A binder to the carboxypeptidase-like regulatory domain-containing protein from candidate-phyla bacteria faced a mixed surface. The site consisted of strands and loops in which alanine, valine, leucine and threonine lay among acidic and basic side chains. The problem was to cover the nonpolar parts without leaving nearby charges cut off from both water and a partner.

The target sequence was: MSAAGRLLRNRYVIVLGSLALATAAWNAYVALHDDGVIAGHVVAPDGRPAAGATVTLYERTLTTLEPRGTATTAEDGRFLFTGQRLHHFVLEARQEGVGVAPRTAYRLYFRGQNVTLPAPLALH

The starting binder, a nanobody numbered sequentially along its chain, was: QVQLVESGGGLVQAGGSLRLSCAASGRTSSSHWMGWFRQAPGKEREFVAVVSSSGSSADYAHSVKGRFTISRDNAKNTVYLQMNSLKPEDTAVYYCAVFEFLSGGRLKKYWGQGTQVTVSS

The predicted pose of the binder on its target:
């Protein structure tokens, strides 16, 4: 058996083993990060936290938006959804007498992924 | 580190009530939310309820709205789940959770060990 034949067999073992380890590491990462948390905050037109605003979560389907729940912002304008198993979702925020944040779409890498929004939902 | 201790689970007949408690100990920021999840045999863990840091804002899963009430006592750093009109499908292990909002937009999560709730028909 040539040295190249031994290296090829070892290379196949190394490649398959590495793929198995990478798959296991990814599955462990997902299991530790799949609580379905969607967190963010809402601001009023003046930039101050919007307490008591209603945030509505929709699941985006091919042709429709299906409501999945609502959350009410706390004193610091923060809101939290948990237990969500979505790849594509849309958020809308509304507060009577203050304004509306238009629907904004988001896409996640996997179902149940935890996310903290990079920007606030701004009421106008 | 935050440690969570659940209590108040048990066996109850359908239509009955239970009150779960979860005491949090250790260092927490002033901006932490507390909540409850549950997991029935053969099912994925599901959201039940969450309450804001001050206790002024709470949200519920659709399946428990009107029957369950979440509240918290910040002096004791304890969250409660009052469960009324219990149904056999509410049978599950109930887990307490704390969501700590950190600087820089980071979120840290803590889980309890769980308490069994069994609702007999």

Every structure and effect on binding here was a prediction model's presumably sensible guess, and nothing was measured.

At the start, the binder's Trp33, Phe99 and Phe101 lay across the target strand running from Arg78 to Leu80. CDR2 met the target's Ala71, Thr72 and Glu75, while the end of CDR3 reached its Asp35 and Val37. Each step swapped binder residues in the best design so far and was judged against that design.

The first step, serine 31 to aspartate in CDR1, gave a predicted gain. The serine had only grazed the target's Asp76 and Arg78. Aspartate formed a salt bridge with Arg78, which apparently outweighed repulsion from Asp76, and the binder's Phe101 added contact with target Leu80. Asp31 was kept.

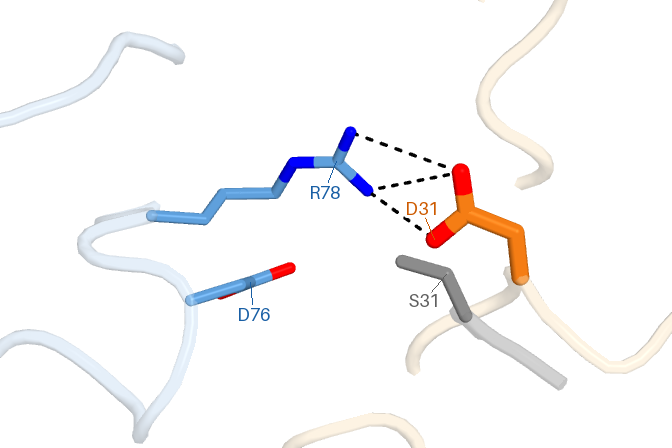
Serine 31 to aspartate is shown beside target Asp76 and Arg78, with the old side chain gray, the new one orange and target residues blue. Only one of the repeated predictions is pictured each time, with dashes for its possible hydrogen bonds; some don't hold up in repeat predictions, and the text doesn't count them.

Serine 57 to threonine with aspartate 59 to tyrosine, both in CDR2, brought a predicted loss. Both original residues had hydrogen-bonded to the backbone of target Thr72, with Ser57 also resting on target Ala74 and Asp59 on target Ala71. The variant could not be placed reliably on the target, and neither swap could be blamed alone. Both were dropped.

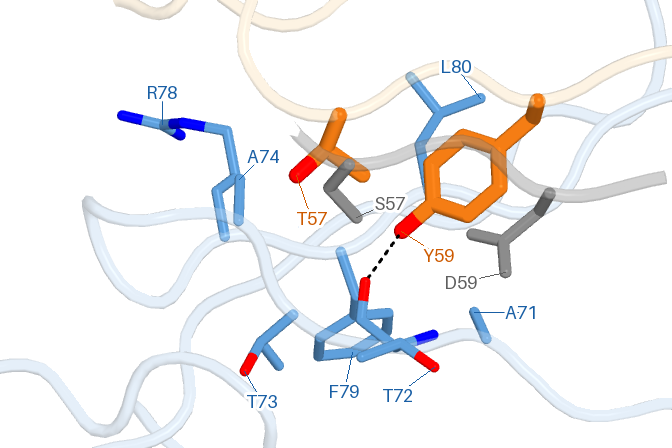
Serine 57 to threonine and aspartate 59 to tyrosine are shown with target Ala71 to Ala74 and Arg78 to Leu80.

With serine 57 to valine in CDR2 and glycine 105 to asparagine in CDR3, the design was predicted to bind better. Valine gave up the hydrogen bond to target Thr72 and lay against both Thr72 and Ala74, whose methyl groups suit a small nonpolar neighbor. Asn105 likewise traded a backbone hydrogen bond to target Thr116 for packing against it. The credit could not be divided, and both swaps were carried forward.

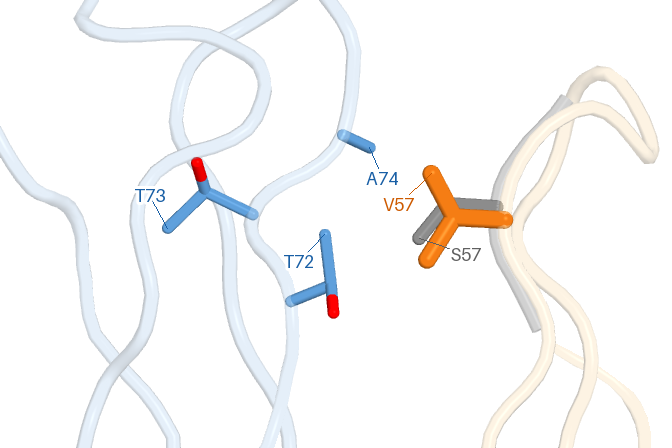
Serine 57 to valine is shown with target Thr72, Thr73 and Ala74.

Aspartate 59 to tryptophan produced a large predicted loss. Where aspartate had touched target Ala71 and bonded to the Thr72 backbone, tryptophan left no dependable binding arrangement. The indole ring was probably too bulky to sit beside this strand, and Asp59 stayed.

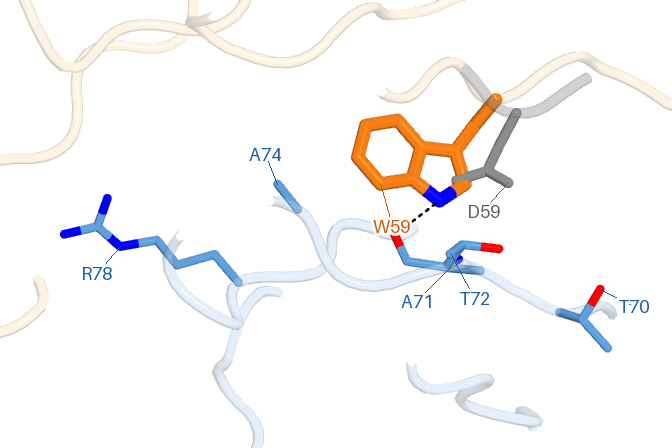
Aspartate 59 to tryptophan is shown near target Thr70, Ala71 and Thr72.

Next came serine 52 to phenylalanine in CDR2 with phenylalanine 101 to aspartate in CDR3, a variant predicted to bind far worse. Ser52 had just brushed target Ala74, whereas Phe101 had covered target Ala39, Arg78 and Leu80. No trustworthy complex emerged. Crowding at 52, a charge facing nonpolar surface at 101, or both could have been responsible, and the pair was discarded.

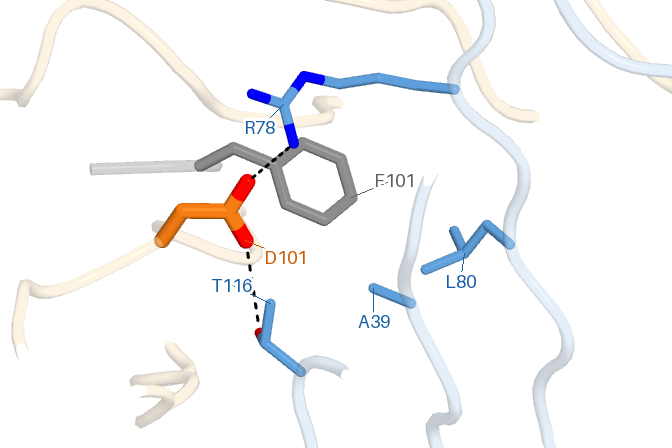
Phenylalanine 101 to aspartate is shown with target Ala39, Arg78, Leu80 and Thr116.

Phenylalanine 101 to methionine led to a large predicted loss. Methionine still lay against target Arg78 but no longer reached Ala39 or Leu80. Being hydrophobic was evidently insufficient: a broad, rigid ring seemed to span three residues in a way that a thin, flexible chain did not. Phe101 was retained.

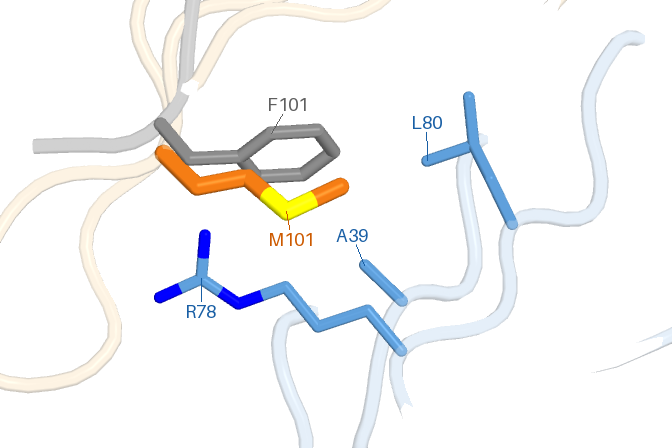
Phenylalanine 101 to methionine is shown with target Ala39, Arg78 and Leu80.

Leucine 107 to phenylalanine in CDR3 left predicted binding about the same. Both side chains gave target Val37 a hydrophobic partner, and the ring also reached target Asn114. That extra contact brought no evident benefit, so leucine stayed.

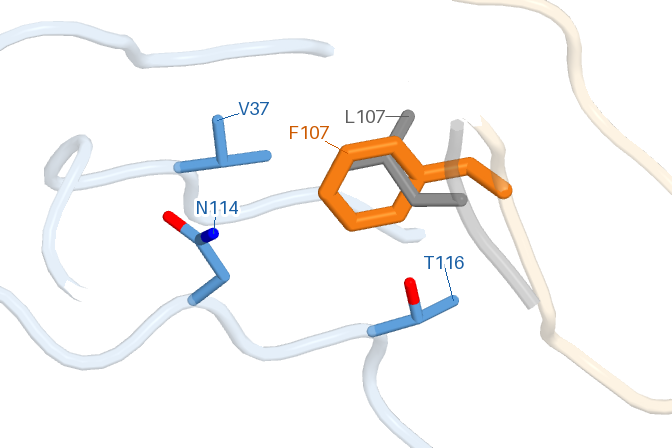
Leucine 107 to phenylalanine is shown with target Val37, Asn114 and Thr116.

After tryptophan 33 to glutamate in CDR1, the design was predicted to bind far worse. The indole had stretched across target Ala74, Arg78, Phe79 and Leu80, and without it the binder's placement became uncertain. Glutamate might in principle pair with Arg78, but it presumably could not replace so much nonpolar surface. The swap was rejected.

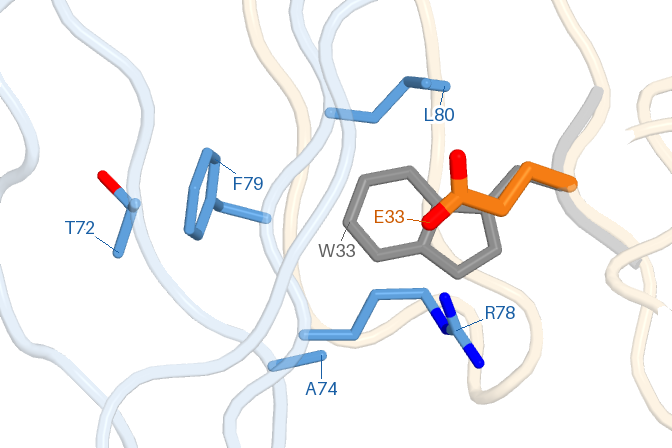
Tryptophan 33 to glutamate is overlaid on the earlier design's pose, with target Ala74, Arg78, Phe79 and Leu80.

Aspartate 59 to glycine made little predicted difference. Glycine kept no lasting contact with the target, so the aspartate's interactions with target Ala71 and Thr72 appeared dispensable. This suggested that tryptophan had done its harm here by adding bulk. The best design so far kept Asp59.

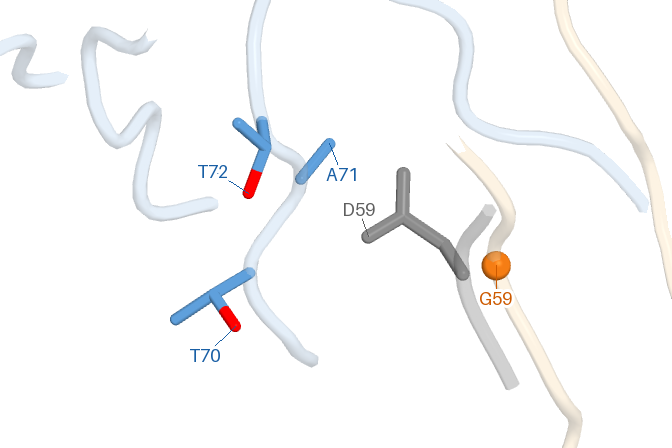
Aspartate 59 to glycine is shown with target Thr70, Ala71 and Thr72.

Valine 57 to histidine was predicted to bind about equally well. Histidine kept the packing against target Thr72 and Ala74, extended it to Thr73, and hydrogen-bonded to the backbone and side chain of Thr72. However, the binder's Trp33 lost touch with target Phe79, and its Asp59 with target Ala71 and Thr72. Local improvements may have been offset elsewhere, and valine remained.

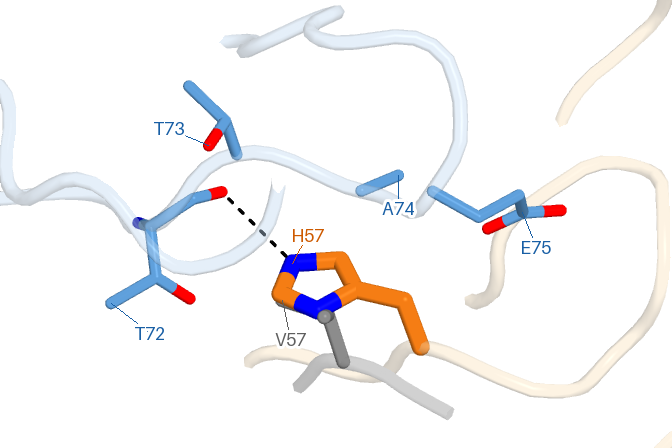
Valine 57 to histidine is shown with target Thr72 to Glu75.

Serine 52 to glycine caused a large predicted loss. The serine had made only glancing contact with target Ala74, so contacts did not explain why the variant had no reliable placement. Glycine may have loosened the CDR2 backbone. Ser52 stayed.

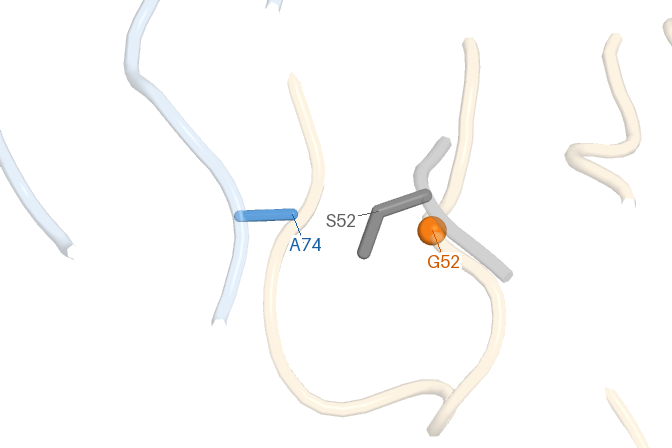
Serine 52 to glycine is shown beside target Ala74.

Lysine 109 to isoleucine in CDR3 yielded a predicted gain. Lysine had formed a salt bridge with target Asp35, whereas isoleucine simply rested against it. The binder's framework joined in, with Arg45 taking over the salt bridge and Trp111 touching Asp35, while its Asp59 let go of target Ala71 and Thr72. An uncharged residue may have been easier to bury here, since stripping water from lysine is costly. Ile109 was carried forward.

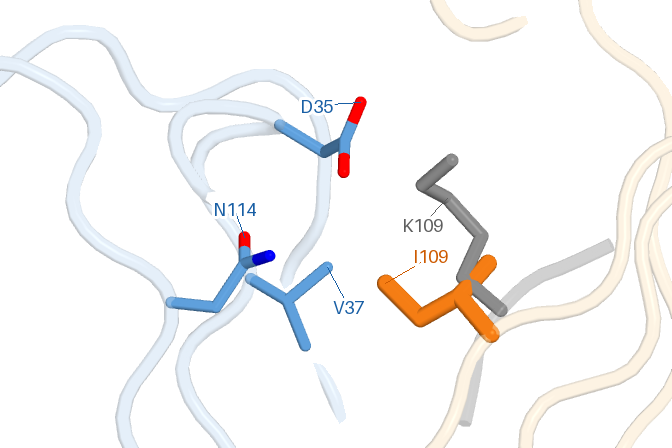
Lysine 109 to isoleucine is shown with target Asp35, Val37 and Asn114.

Combining serine 52 to proline with phenylalanine 99 to isoleucine, in CDR3, gave a large predicted loss. Proline pressed more closely on target Ala74 than serine had. Phe99 had covered target Val37, Leu80 and Thr82, but isoleucine only skimmed the last two. The binder's Arg45, Ser54 and Val57 also lost their respective contacts with target Asp35, Glu75 and Ala74. Proline may have distorted CDR2, although this step could not separate the swaps. Neither was kept.

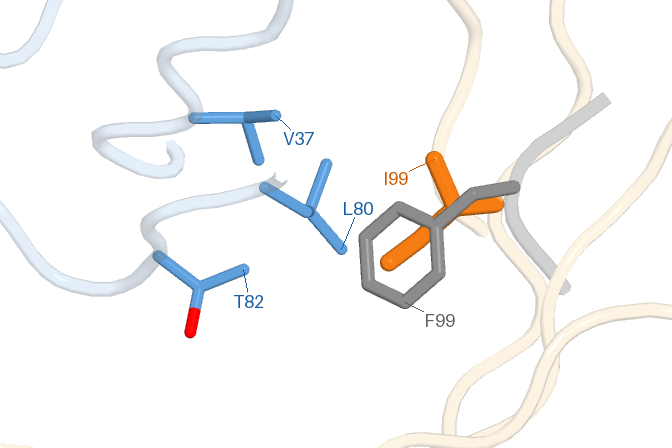
Phenylalanine 99 to isoleucine is shown with target Val37, Leu80 and Thr82.

With isoleucine 109 to tyrosine, predicted binding was essentially unchanged. Isoleucine had touched only target Asp35, while tyrosine packed against and hydrogen-bonded to both Asp35 and Asn114. The binder's Asp59 regained its contacts, but its Arg45 lost the salt bridge and its Phe99 left target Val37. The Arg45 bridge therefore seemed replaceable, and either uncharged residue served at 109. Isoleucine stayed.

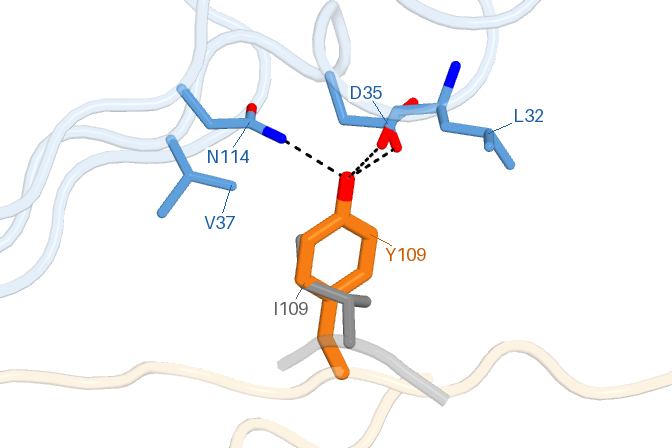
Isoleucine 109 to tyrosine is shown with target Leu32, Asp35, Val37 and Asn114.

Phenylalanine 99 to isoleucine together with isoleucine 109 to threonine was roughly neutral in the prediction. This time Ile99 sat against target Val37 and Leu80, giving up only Thr82. The binder's Thr109 and Trp111 both hydrogen-bonded to target Asp35, and its Leu107 reached target Asn114. This pointed toward proline as the cause of the earlier loss with Ile99, although Thr109 might have compensated here. The pair was not adopted.

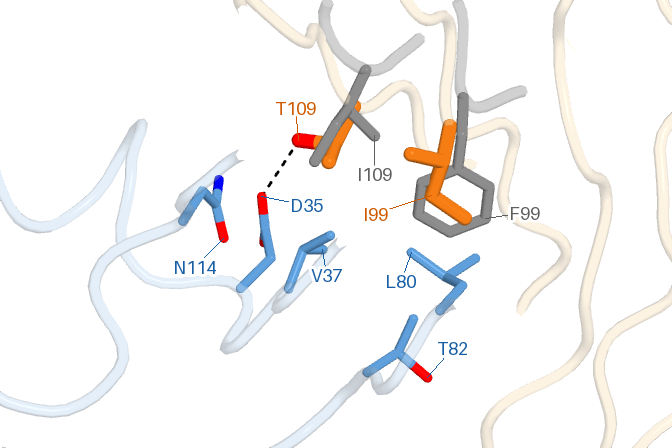
Phenylalanine 99 to isoleucine and isoleucine 109 to threonine are shown with target Asp35, Val37, Leu80, Thr82 and Asn114.

A variant carrying aspartate 31 to tryptophan in CDR1 and serine 56 to tyrosine in CDR2 was predicted to bind far worse. Trp31 leaned on target Asp76 but could not form the salt bridge with Arg78. Tyr56 lost the serine's hydrogen bond to target Glu75 and found no stable replacement. The binder's Arg45 also parted from target Asp35, and its Phe101 from target Leu80. Either exchange of a small polar partner for a large ring could have done the damage, and both were dropped.

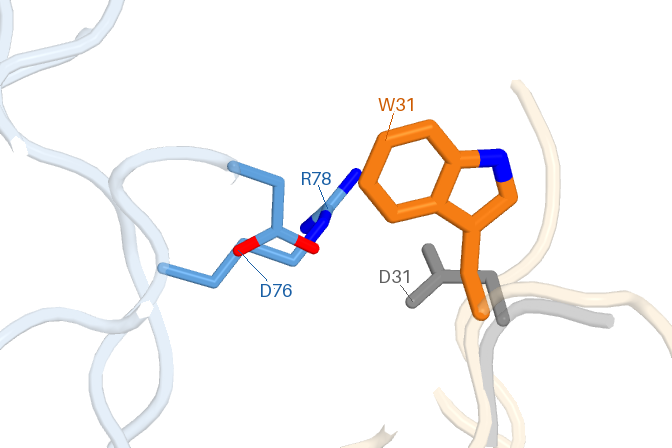
Aspartate 31 to tryptophan is shown with target Asp76 and Arg78.

Threonine 28 to isoleucine in CDR1 had no appreciable predicted effect. Neither side chain made sustained contact with the target, which probably explained the indifference. Thr28 stayed.

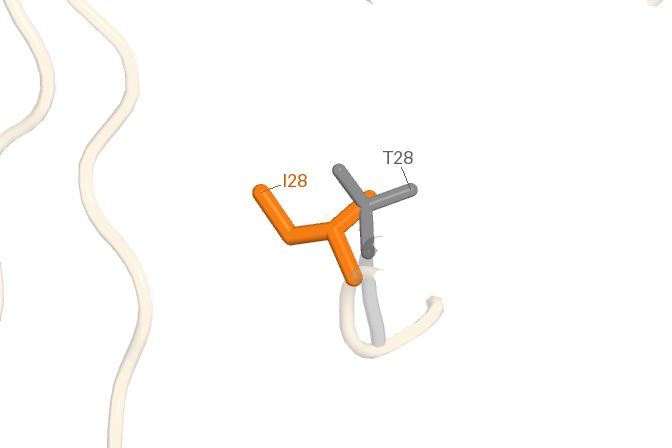
Threonine 28 to isoleucine is shown with no target residue near enough to draw.

The best design overall combined serine 31 to aspartate, serine 57 to valine, glycine 105 to asparagine and lysine 109 to isoleucine. It was predicted to bind far better than the start, with moderate confidence in the modelled interface.

Its sequence was: QVQLVESGGGLVQAGGSLRLSCAASGRTSSDHWMGWFRQAPGKEREFVAVVSSSGSVADYAHSVKGRFTISRDNAKNTVYLQMNSLKPEDTAVYYCAVFEFLSGNRLKIYWGQGTQVTVSS

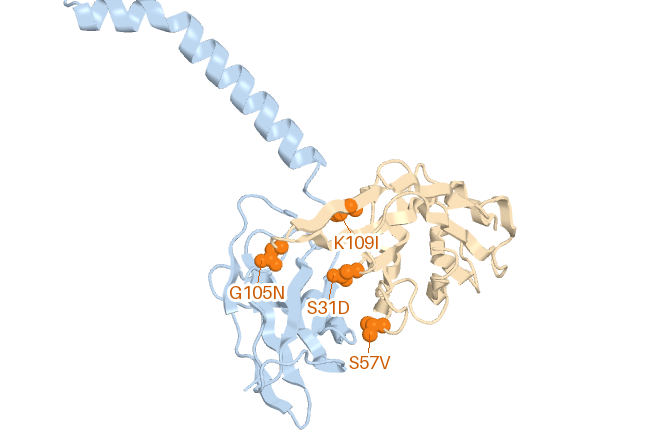
The final complex is shown with the target pale blue, the binder pale orange and the side chains that differ from the start as orange spheres.

The predictions favored a binder that laid broad aromatic rings, Trp33 and Phe101, over the target strand from Arg78 to Leu80. Hydrophobic binder residues at 99 and 107 covered target Val37 with more freedom of shape. Framework Phe37 and Phe47 rested on target Thr82, and framework Glu44 paired with target Arg85, although none of these was varied.

Around that core, the predictions favored an acidic residue at 31 facing target Arg78 and an uncharged one at 109 beside target Asp35. Val57 and Asn105 were favored as a pair, with histidine serving equally at 57, while the binder's Ser54 and Ser56 supplied hydrogen bonds to target Glu75. The predictions argued against replacing the rings at 33 or 101, disturbing Ser52, putting a bulky aromatic at 59, or placing large rings at 31 and 56 together. Extra contacts alone were no assurance of a predicted gain.